The starting design is a 63-residue minibinder of two helices, set against a DUF4362 domain-containing protein from Bacillaceae. All structures and binding effects described here come from computed models of the complex, not from measurements.

Target sequence: MRRATIGLLLLLHMMSGCQQYGIKNIGVEQVVDNHNQIENLDGLNRFIDKVKKGKEAKVNFVSYGIEGQRMVERLIFNGKQINISASVDGDSLEEYMCKDIFMKVEETEKKYILSECTGSSGESDGKEILTVPNE

Starting binder sequence: NQLEKKKEKIKKYLFLYYFRMKNYIRANPGGLSREEVEEEIEILEEIAREMIAAVDEMEEEEQ

Predicted complex (target, then binder):
């Protein structure tokens, strides 16, 4: 049980709602965090606009890890709630649901926040999925 | 085998946690500059690498 003990503590917040699903990307907008350079951020804004209008919507948020691992968070709004599934290198690791998503503008940054989420360790006020500078 | 599959799963959760902590740190700078936030993220990256390496070594306790 060498250095894995630290990993167990870090995993505690991530184990809620763990389920397996395949991820399909065809015809879905990609918002890409390529090592702190965000491509197609407007794709997330369009997703939020559709959610506000009660319209079905999908968007993938893609990030790259420290050794080139590819993380994908797939957000699917079905007209009532948002399903979020997270995968690394195609392996689905976590799924949870939230009722809303919004963008919050602060002094130096914008935060994209999922709210009223279930399937994590208890009820959560908000999950920050992306923070970008205001410019 | 089951141990190797378990190791791979643990490593993927470590990367997922790394992404979540990175996003949290950027969202909650607590008075730190952007440069200081990026320094903390670099420390987090090193911790993640060390834990991933430790996972690869877990098998050595088999009897």
């Amino acid at each position: 049980m060498r250095r894995a003990t630290i990993g167990l503590l870090l995993l505690l917040h991530m184990m809620s709602g763990c389920q397996q699903y395949g991820i399909k990307n065809i015809g879905v907008e990609q918002v890409v965090d390529n090592h702190n350079q965000i491509e197609n951020l407007d794709g997330l804004n369009r997703f939020i606009d559709k959610v506000k209008k009660g319209k079905e919507a999908k968007v993938n948020f893609v990030s790259y890890g420290i050794e080139g691992q590819r993380m994908v968070e797939r957000l699917i709004f079905n007209g009532k709630q948002i399903n979020i599934s997270a995968s690394v290198d195609g392996d689905s690791l976590e799924e949870y649901m939230c009722k809303d998503i919004f963008m919050k503008v602060e002094e130096t940054e914008k935060k994209y926040i999922l709210s009223e989420c279930t399937g994590s360790s208890g009820e959560s006020d908000g999950k920050e999925i992306l923070t970008v500078p205001n410019e | 085998n089951q141990l190797e599959k378990k190791k791979e799963k643990i490593k993927k959760y470590l990367f997922l946690y790394y992404f979540r902590m990175k996003n949290y740190i950027r969202a909650n700078p607590g008075g730190l500059s952007r440069e200081e936030v990026e320094e903390e993220i670099e420390i987090l990256e090193e911790i993640a690498r060390e834990m991933i390496a430790a996972v690869d070594e877990m098998e050595e306790e088999e009897q």

The binder's first helix lies across the target's strands. It meets hydrophobic V88, L93 and M71, forms salt bridges with D91, E73 and E94, and reaches K111, E128 and I129 near its far end. The second helix touches the target's I66, N36 and P133. Every mutation below is in the binder, and each candidate is built on and compared with the running best, initially this design.

Would you be able to tell me whether F19L damages the interface? F19, in the first helix, rests on the target's S63, Y64, G65 and M71.

Prediction: No, binding likely holds, and the running best is unchanged. Leucine keeps S63 and M71, which suggests that the ring's extra reach adds little.

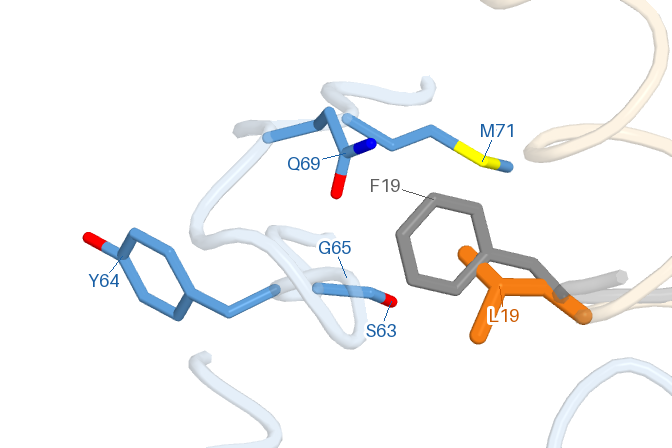
F19L near the target's S63, Y64, G65, Q69 and M71, with the old side chain gray, the new one orange and target residues blue. Throughout, dashed lines are the polar contacts of just the one model drawn; the text counts only contacts that most of the models share.

Does R49K weaken binding? R49, in the second helix, leans on the target's loop residue I66.

Prediction: No, binding looks unaffected, and R49 stays. Lysine is also long and positive, but the model cannot place this candidate reliably, so its contacts are unknown.

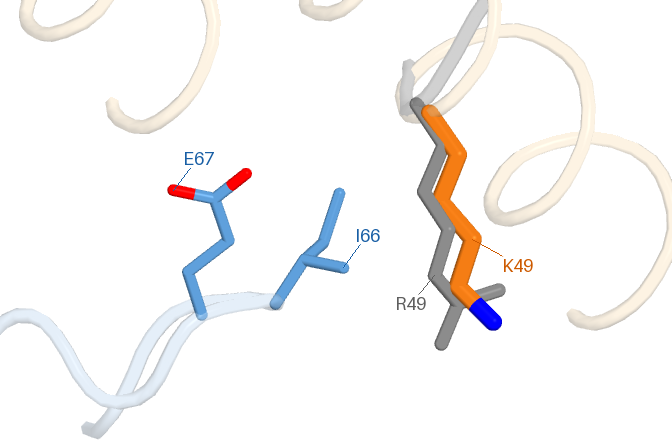
R49K beside the target's I66 and E67.

I'm planning to introduce R20Y. R20, in the first helix, forms salt bridges with the target's E73 and E94. What happens to binding?

Prediction: Binding decreases, and the mutation is dropped. No dependable pose emerges. Neutral tyrosine cannot form either salt bridge, a plausible cost in this version of the binder.

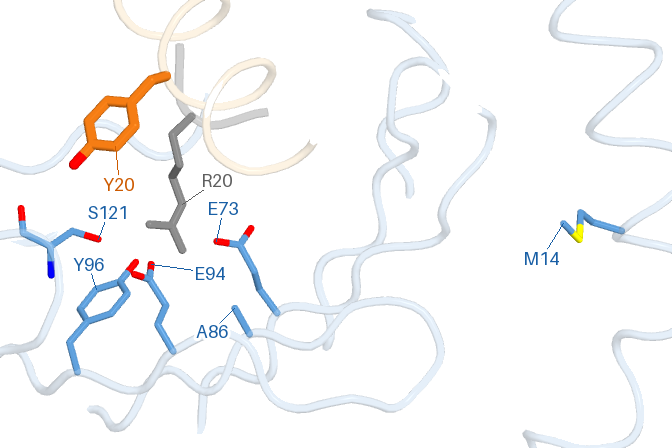
R20Y with the target's M14, E73, A86, E94, Y96 and S121.

What is the impact of E61V on binding strength? E61 lies in the binder's tail and has no lasting contact with the target.

Prediction: Binding strength is unaffected, and E61 is retained. Valine also stays clear of the target, which probably explains why losing the charge matters so little.

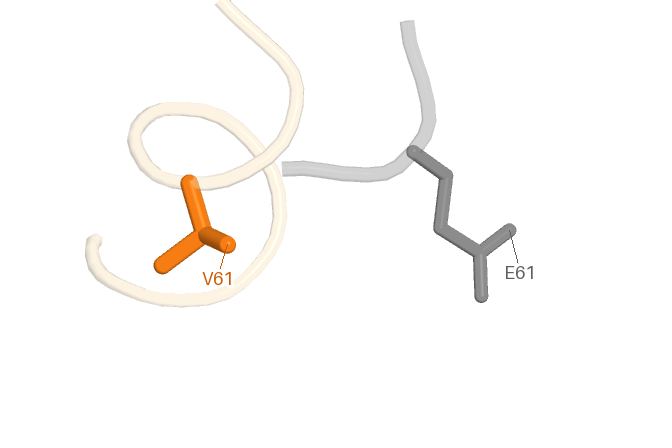
E61V, with the old binder laid onto the new pose and no target residue close enough to draw.

Could you tell me whether Y17V+R34Y damages the interface? Y17, in the first helix, has no consistent partner, while R34, in the second, lies against the target's P133.

Prediction: No, binding likely holds, though neither mutation is adopted. The pose is uncertain, so contacts cannot explain the result.

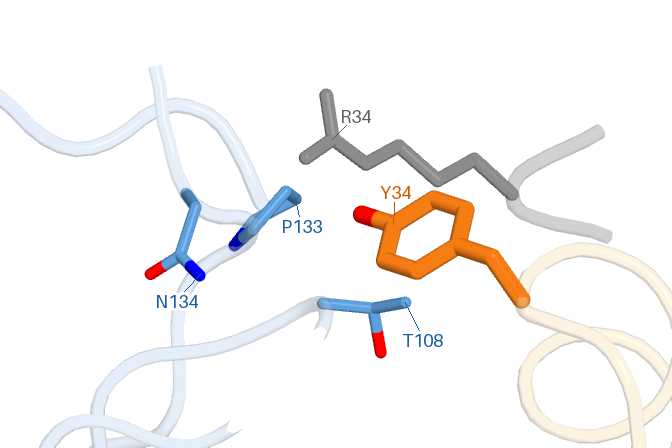
R34Y near the target's T108, P133 and N134.

Does Y13Q+Y17P weaken binding? Y13, in the first helix, covers the target's L93 and hydrogen-bonds to its backbone. Y17 has no regular contact.

Prediction: Yes, it does, and the pair is discarded. The model finds no convincing placement. Glutamine gives up the ring against L93, and proline tends to break a helix, so either could be responsible.

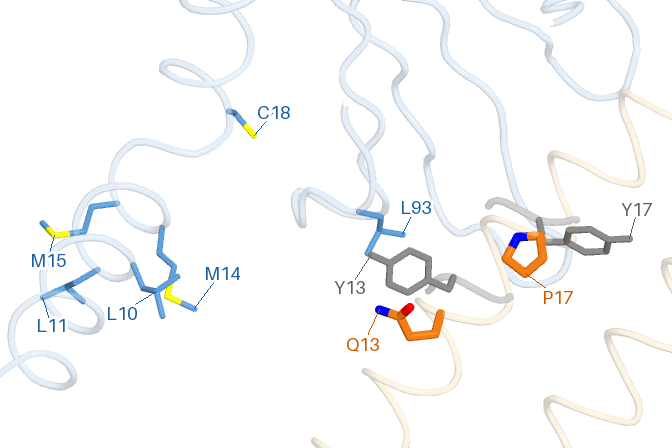
Y13Q+Y17P with the target's L10, L11, M14, M15, C18 and L93.

I'm planning to introduce F15T. F15, in the first helix, touches the target's I66, Q69 and V88. What happens to binding?

Prediction: Binding increases, and this becomes the running best. The binder shifts, with T15 keeping Q69 and V88 but leaving I66. A smaller side chain may let the helix settle more comfortably on the strands.

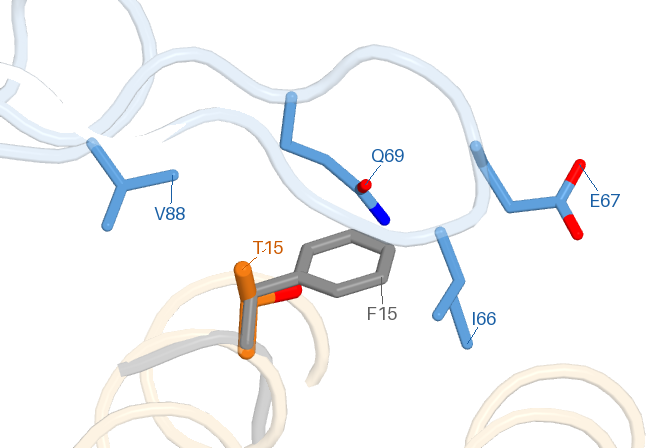
F15T among the target's I66, E67, Q69 and V88.

How does E38D affect binding strength? In the running best, E38 of the second helix only grazes the target's N36.

Prediction: Binding strength is unaffected, so E38 stays. The shorter aspartate loses touch with N36, but that marginal contact apparently contributes little.

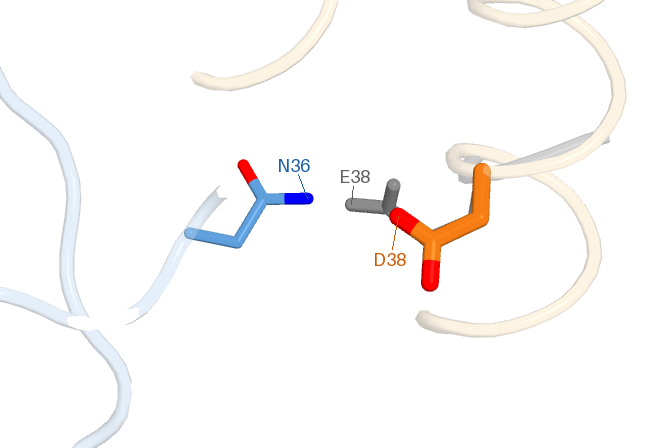
E38D beside the target's N36.

Would you be able to tell me whether F19H+I52L damages the interface? F19 still rests on the target's S63, Y64, G65 and M71, and I52, in the second helix, just brushes Q69.

Prediction: No, it likely benefits binding, and both mutations join the running best. H19 keeps M71 and hydrogen-bonds to E73, while L52 lies against I66 and E67. The binder's K11 gains a salt bridge with E67, and T15 gains a hydrogen bond to Q69 and contact with M71. Meanwhile L16 leaves E94, and R20 loses its bridge to E73. A polar ring seems well suited to a spot between methionine and glutamate, but the gain cannot be assigned to either mutation alone.

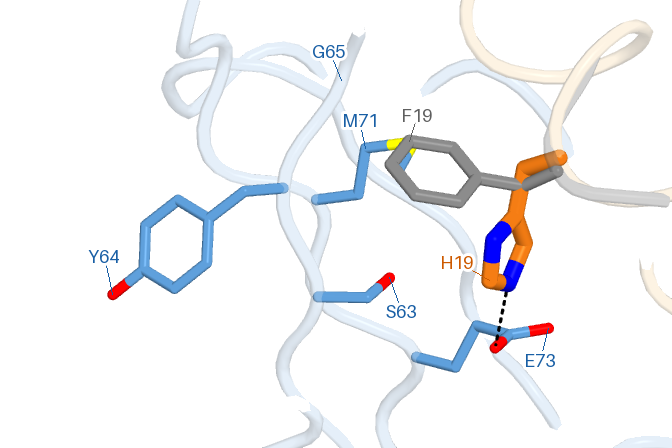
F19H with the target's S63, Y64, G65, M71 and E73.

Does K12W+L16M weaken binding? In the first helix, K12 lies along the target's V88, D91 and L93 and forms a salt bridge with D91. L16 sits on A86 and L93.

Prediction: Yes, severely, and the running best stands. No trustworthy pose is found. Tryptophan removes the charge and adds bulk, while methionine replaces a branched side chain with a more flexible one. Either may upset the fit around L93.

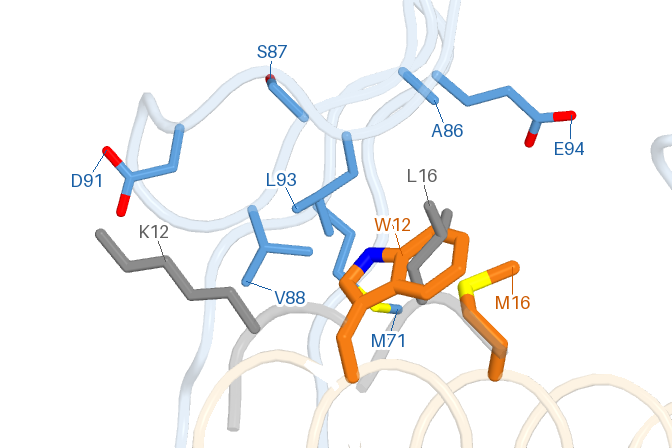
K12W+L16M with the target's M71, A86, S87, V88, D91, L93 and E94.

I'm planning to introduce Y24L. Y24, late in the first helix, makes only glancing contact with the target's E128. What happens to binding?

Prediction: Binding decreases, so Y24 is kept. L24 finds no stable partner. The binder's R20 regains its bridge to E73, but T15 loses M71, L16 loses A86, and N23 loses its hydrogen bond to the I129 backbone. The tyrosine may help position the helix despite touching so little.

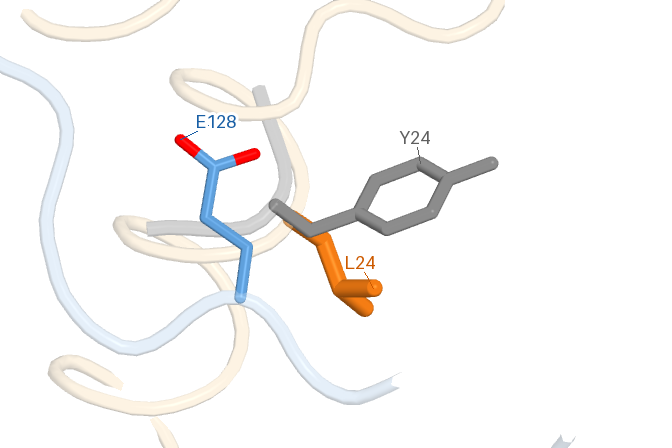
Y24L beside the target's E128.

What does R20E+A27G do to binding strength? R20 forms a salt bridge with the target's E94. A27, at the end of the first helix, nestles against K111 and E128, and its backbone hydrogen-bonds to K111.

Prediction: Binding strength is about the same, and the pair is not carried forward. The pose shifts, with E20 near the like-charged E94 and G27 skimming D125, G126 and E128. The binder's K12 loses contact with L93, and the hydrogen bonds from Y13 to L93 and N23 to I129 disappear. However, N23 and R26 now lie against E128, with N23 adding a backbone-to-backbone hydrogen bond. These gains may offset the losses.

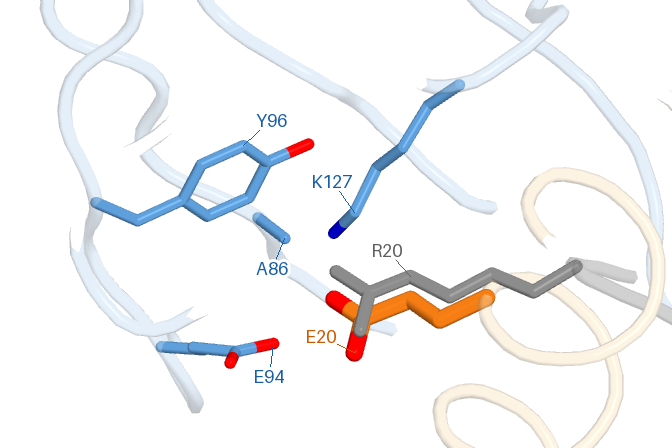
R20E near the target's A86, E94, Y96 and K127.

Can you tell me whether Y17K+R26H damages the interface? Y17 still lacks a regular partner, and R26, late in the first helix, hydrogen-bonds to the target's N36.

Prediction: Yes, binding likely suffers greatly, and both mutations are dropped. The binder cannot be placed with confidence. Histidine may be too short to reach N36, though an effect of K17 cannot be excluded.

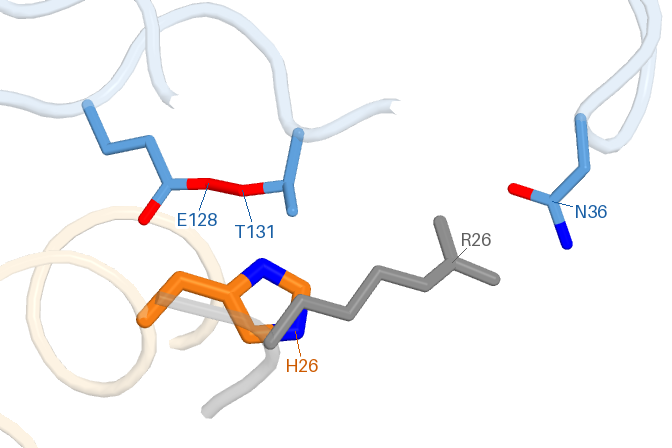
R26H with the target's N36, E128 and T131.

Does K12V+R20Q weaken binding? K12 spans the target's V88 and L93 and pairs with D91, while R20 pairs with E94.

Prediction: Yes, sharply, and the running best is unchanged. The pose is unresolved, and neither new side chain can form a salt bridge. Both candidates that replace K12 fare very badly, whereas R20E was tolerated alongside A27G. That points toward K12, although it is never changed alone.

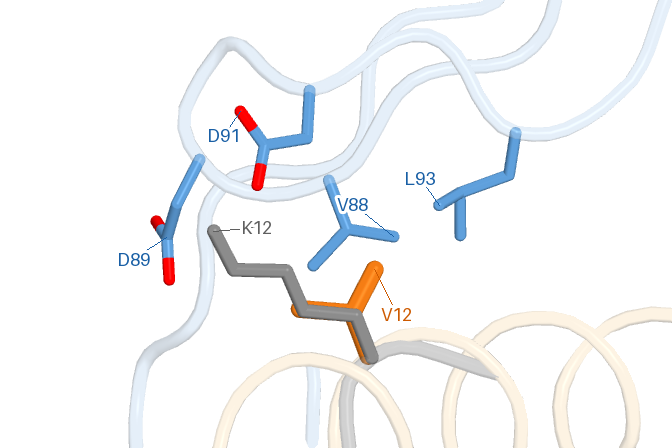
K12V, laid onto the earlier design's pose, with the target's V88, D89, D91 and L93.

I'm planning to introduce N23H. N23, in the first helix, hydrogen-bonds to the backbone of the target's I129. What happens to binding?

Prediction: Binding decreases, and N23 stays. H23 lies against I129 and L130 without that hydrogen bond, while the binder's H19 gains one to S63. The compact amide probably fits this stretch of backbone better than a ring does.

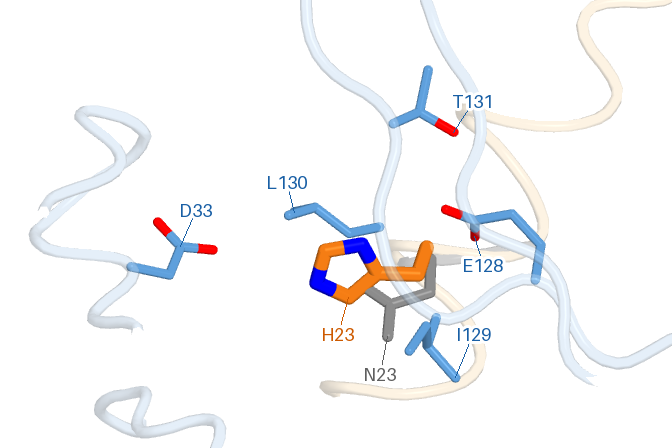
N23H near the target's D33, E128, I129, L130 and T131.

What is the impact of R20Y+E59T on binding strength? R20 bridges to the target's E94, and E59, in the binder's tail, makes no sustained contact.

Prediction: Binding strength increases, and this candidate becomes the running best. Y20 hydrogen-bonds to E94 and lies against E94 and K127. The binder's Y17 also gains a hydrogen bond to E94, while T59 stays off the target. R20Y alone was unfavorable in the starting design, but here H19 already engages E73, so the arginine may be easier to spare. The contacts point to Y20, though T59 may contribute.

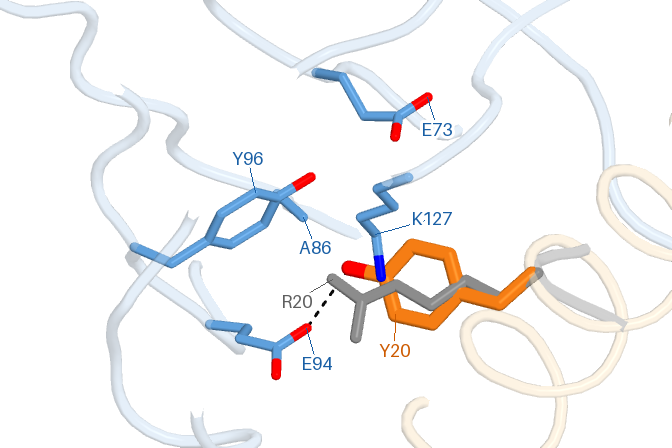
R20Y with the target's E73, A86, E94, Y96 and K127.

Would you be able to tell me whether A48L damages the interface? A48, in the second helix, lightly touches the target's I66.

Prediction: No, binding likely holds, and the running best keeps A48. L48 rests on I66, and the binder's L52 and N23 firm up against I66 and I129, respectively. The added contacts bring no clear gain, for reasons the structure leaves open.

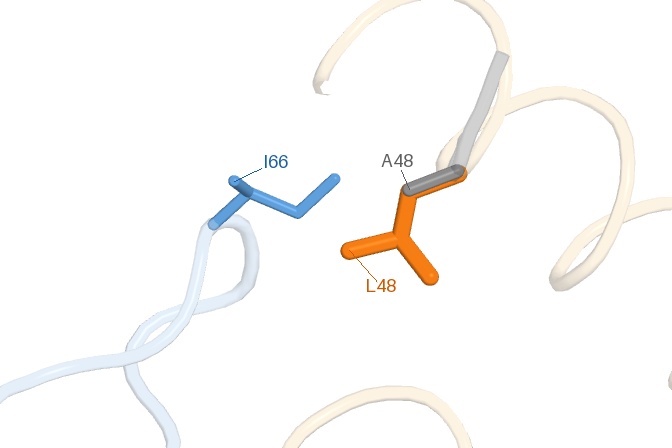
A48L beside the target's I66.

Does Y18V weaken binding? Y18, in the first helix, leans on the target's I66.

Prediction: No, it strengthens it, and the candidate becomes the running best. V18 has no persistent contact, and the binder's K11 loses its salt bridge with E67, but L52 settles against I66 and N23 against I129. Removing the ring may ease crowding at the target's loop. A48L gains the same contacts without a benefit, so they are not the whole explanation.

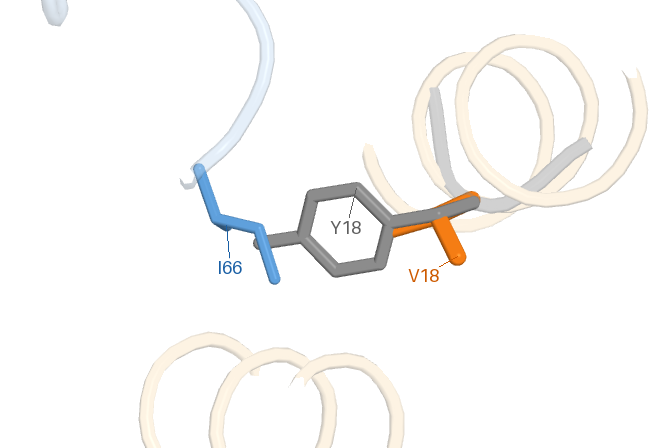
Y18V beside the target's I66.

The best design overall carries F15T+Y18V+F19H+R20Y+I52L+E59T. It is predicted to bind far better than the starting design, and its interface is modelled with confidence.

Final binder sequence: NQLEKKKEKIKKYLTLYVHYMKNYIRANPGGLSREEVEEEIEILEEIAREMLAAVDEMTEEEQ

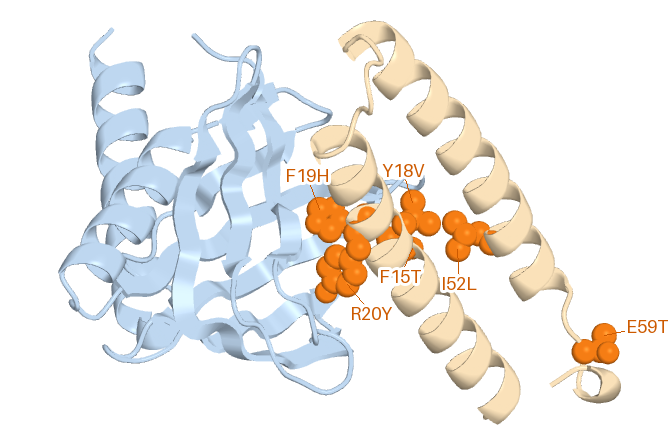
The whole final complex, with the target pale blue, the binder pale orange and side chains that differ from the start as orange spheres.

What does this target want from a binder?

The predictions favor a first helix that covers the hydrophobic patch at the target's A86, V88 and L93 while supplying partners for nearby acids. In the binder, that means a long, positive K12 for D91, an aromatic Y13 reaching the L93 backbone, and an aliphatic L16. H19 serves both M71 and E73, and with it in place, tyrosines at 17 and 20 can hydrogen-bond to E94. Farther along, the models favor keeping N23 by I129, Y24 near E128, R26 for N36 and a small A27 against K111.

Near the target's I66 and Q69, smaller side chains at binder positions 15 and 18, threonine and valine, are predicted to do better than aromatic rings. The second helix covers I66 with E45, R49 and L52, and extra bulk at 48 offers no clear advantage.

The predictions argue against histidine at 23, leucine at 24, and tyrosine at 20 in the otherwise unchanged starting design. They also discourage replacing K12, Y13, L16 or R26, or putting proline in the first helix, although that evidence comes from paired mutations with uncertain poses.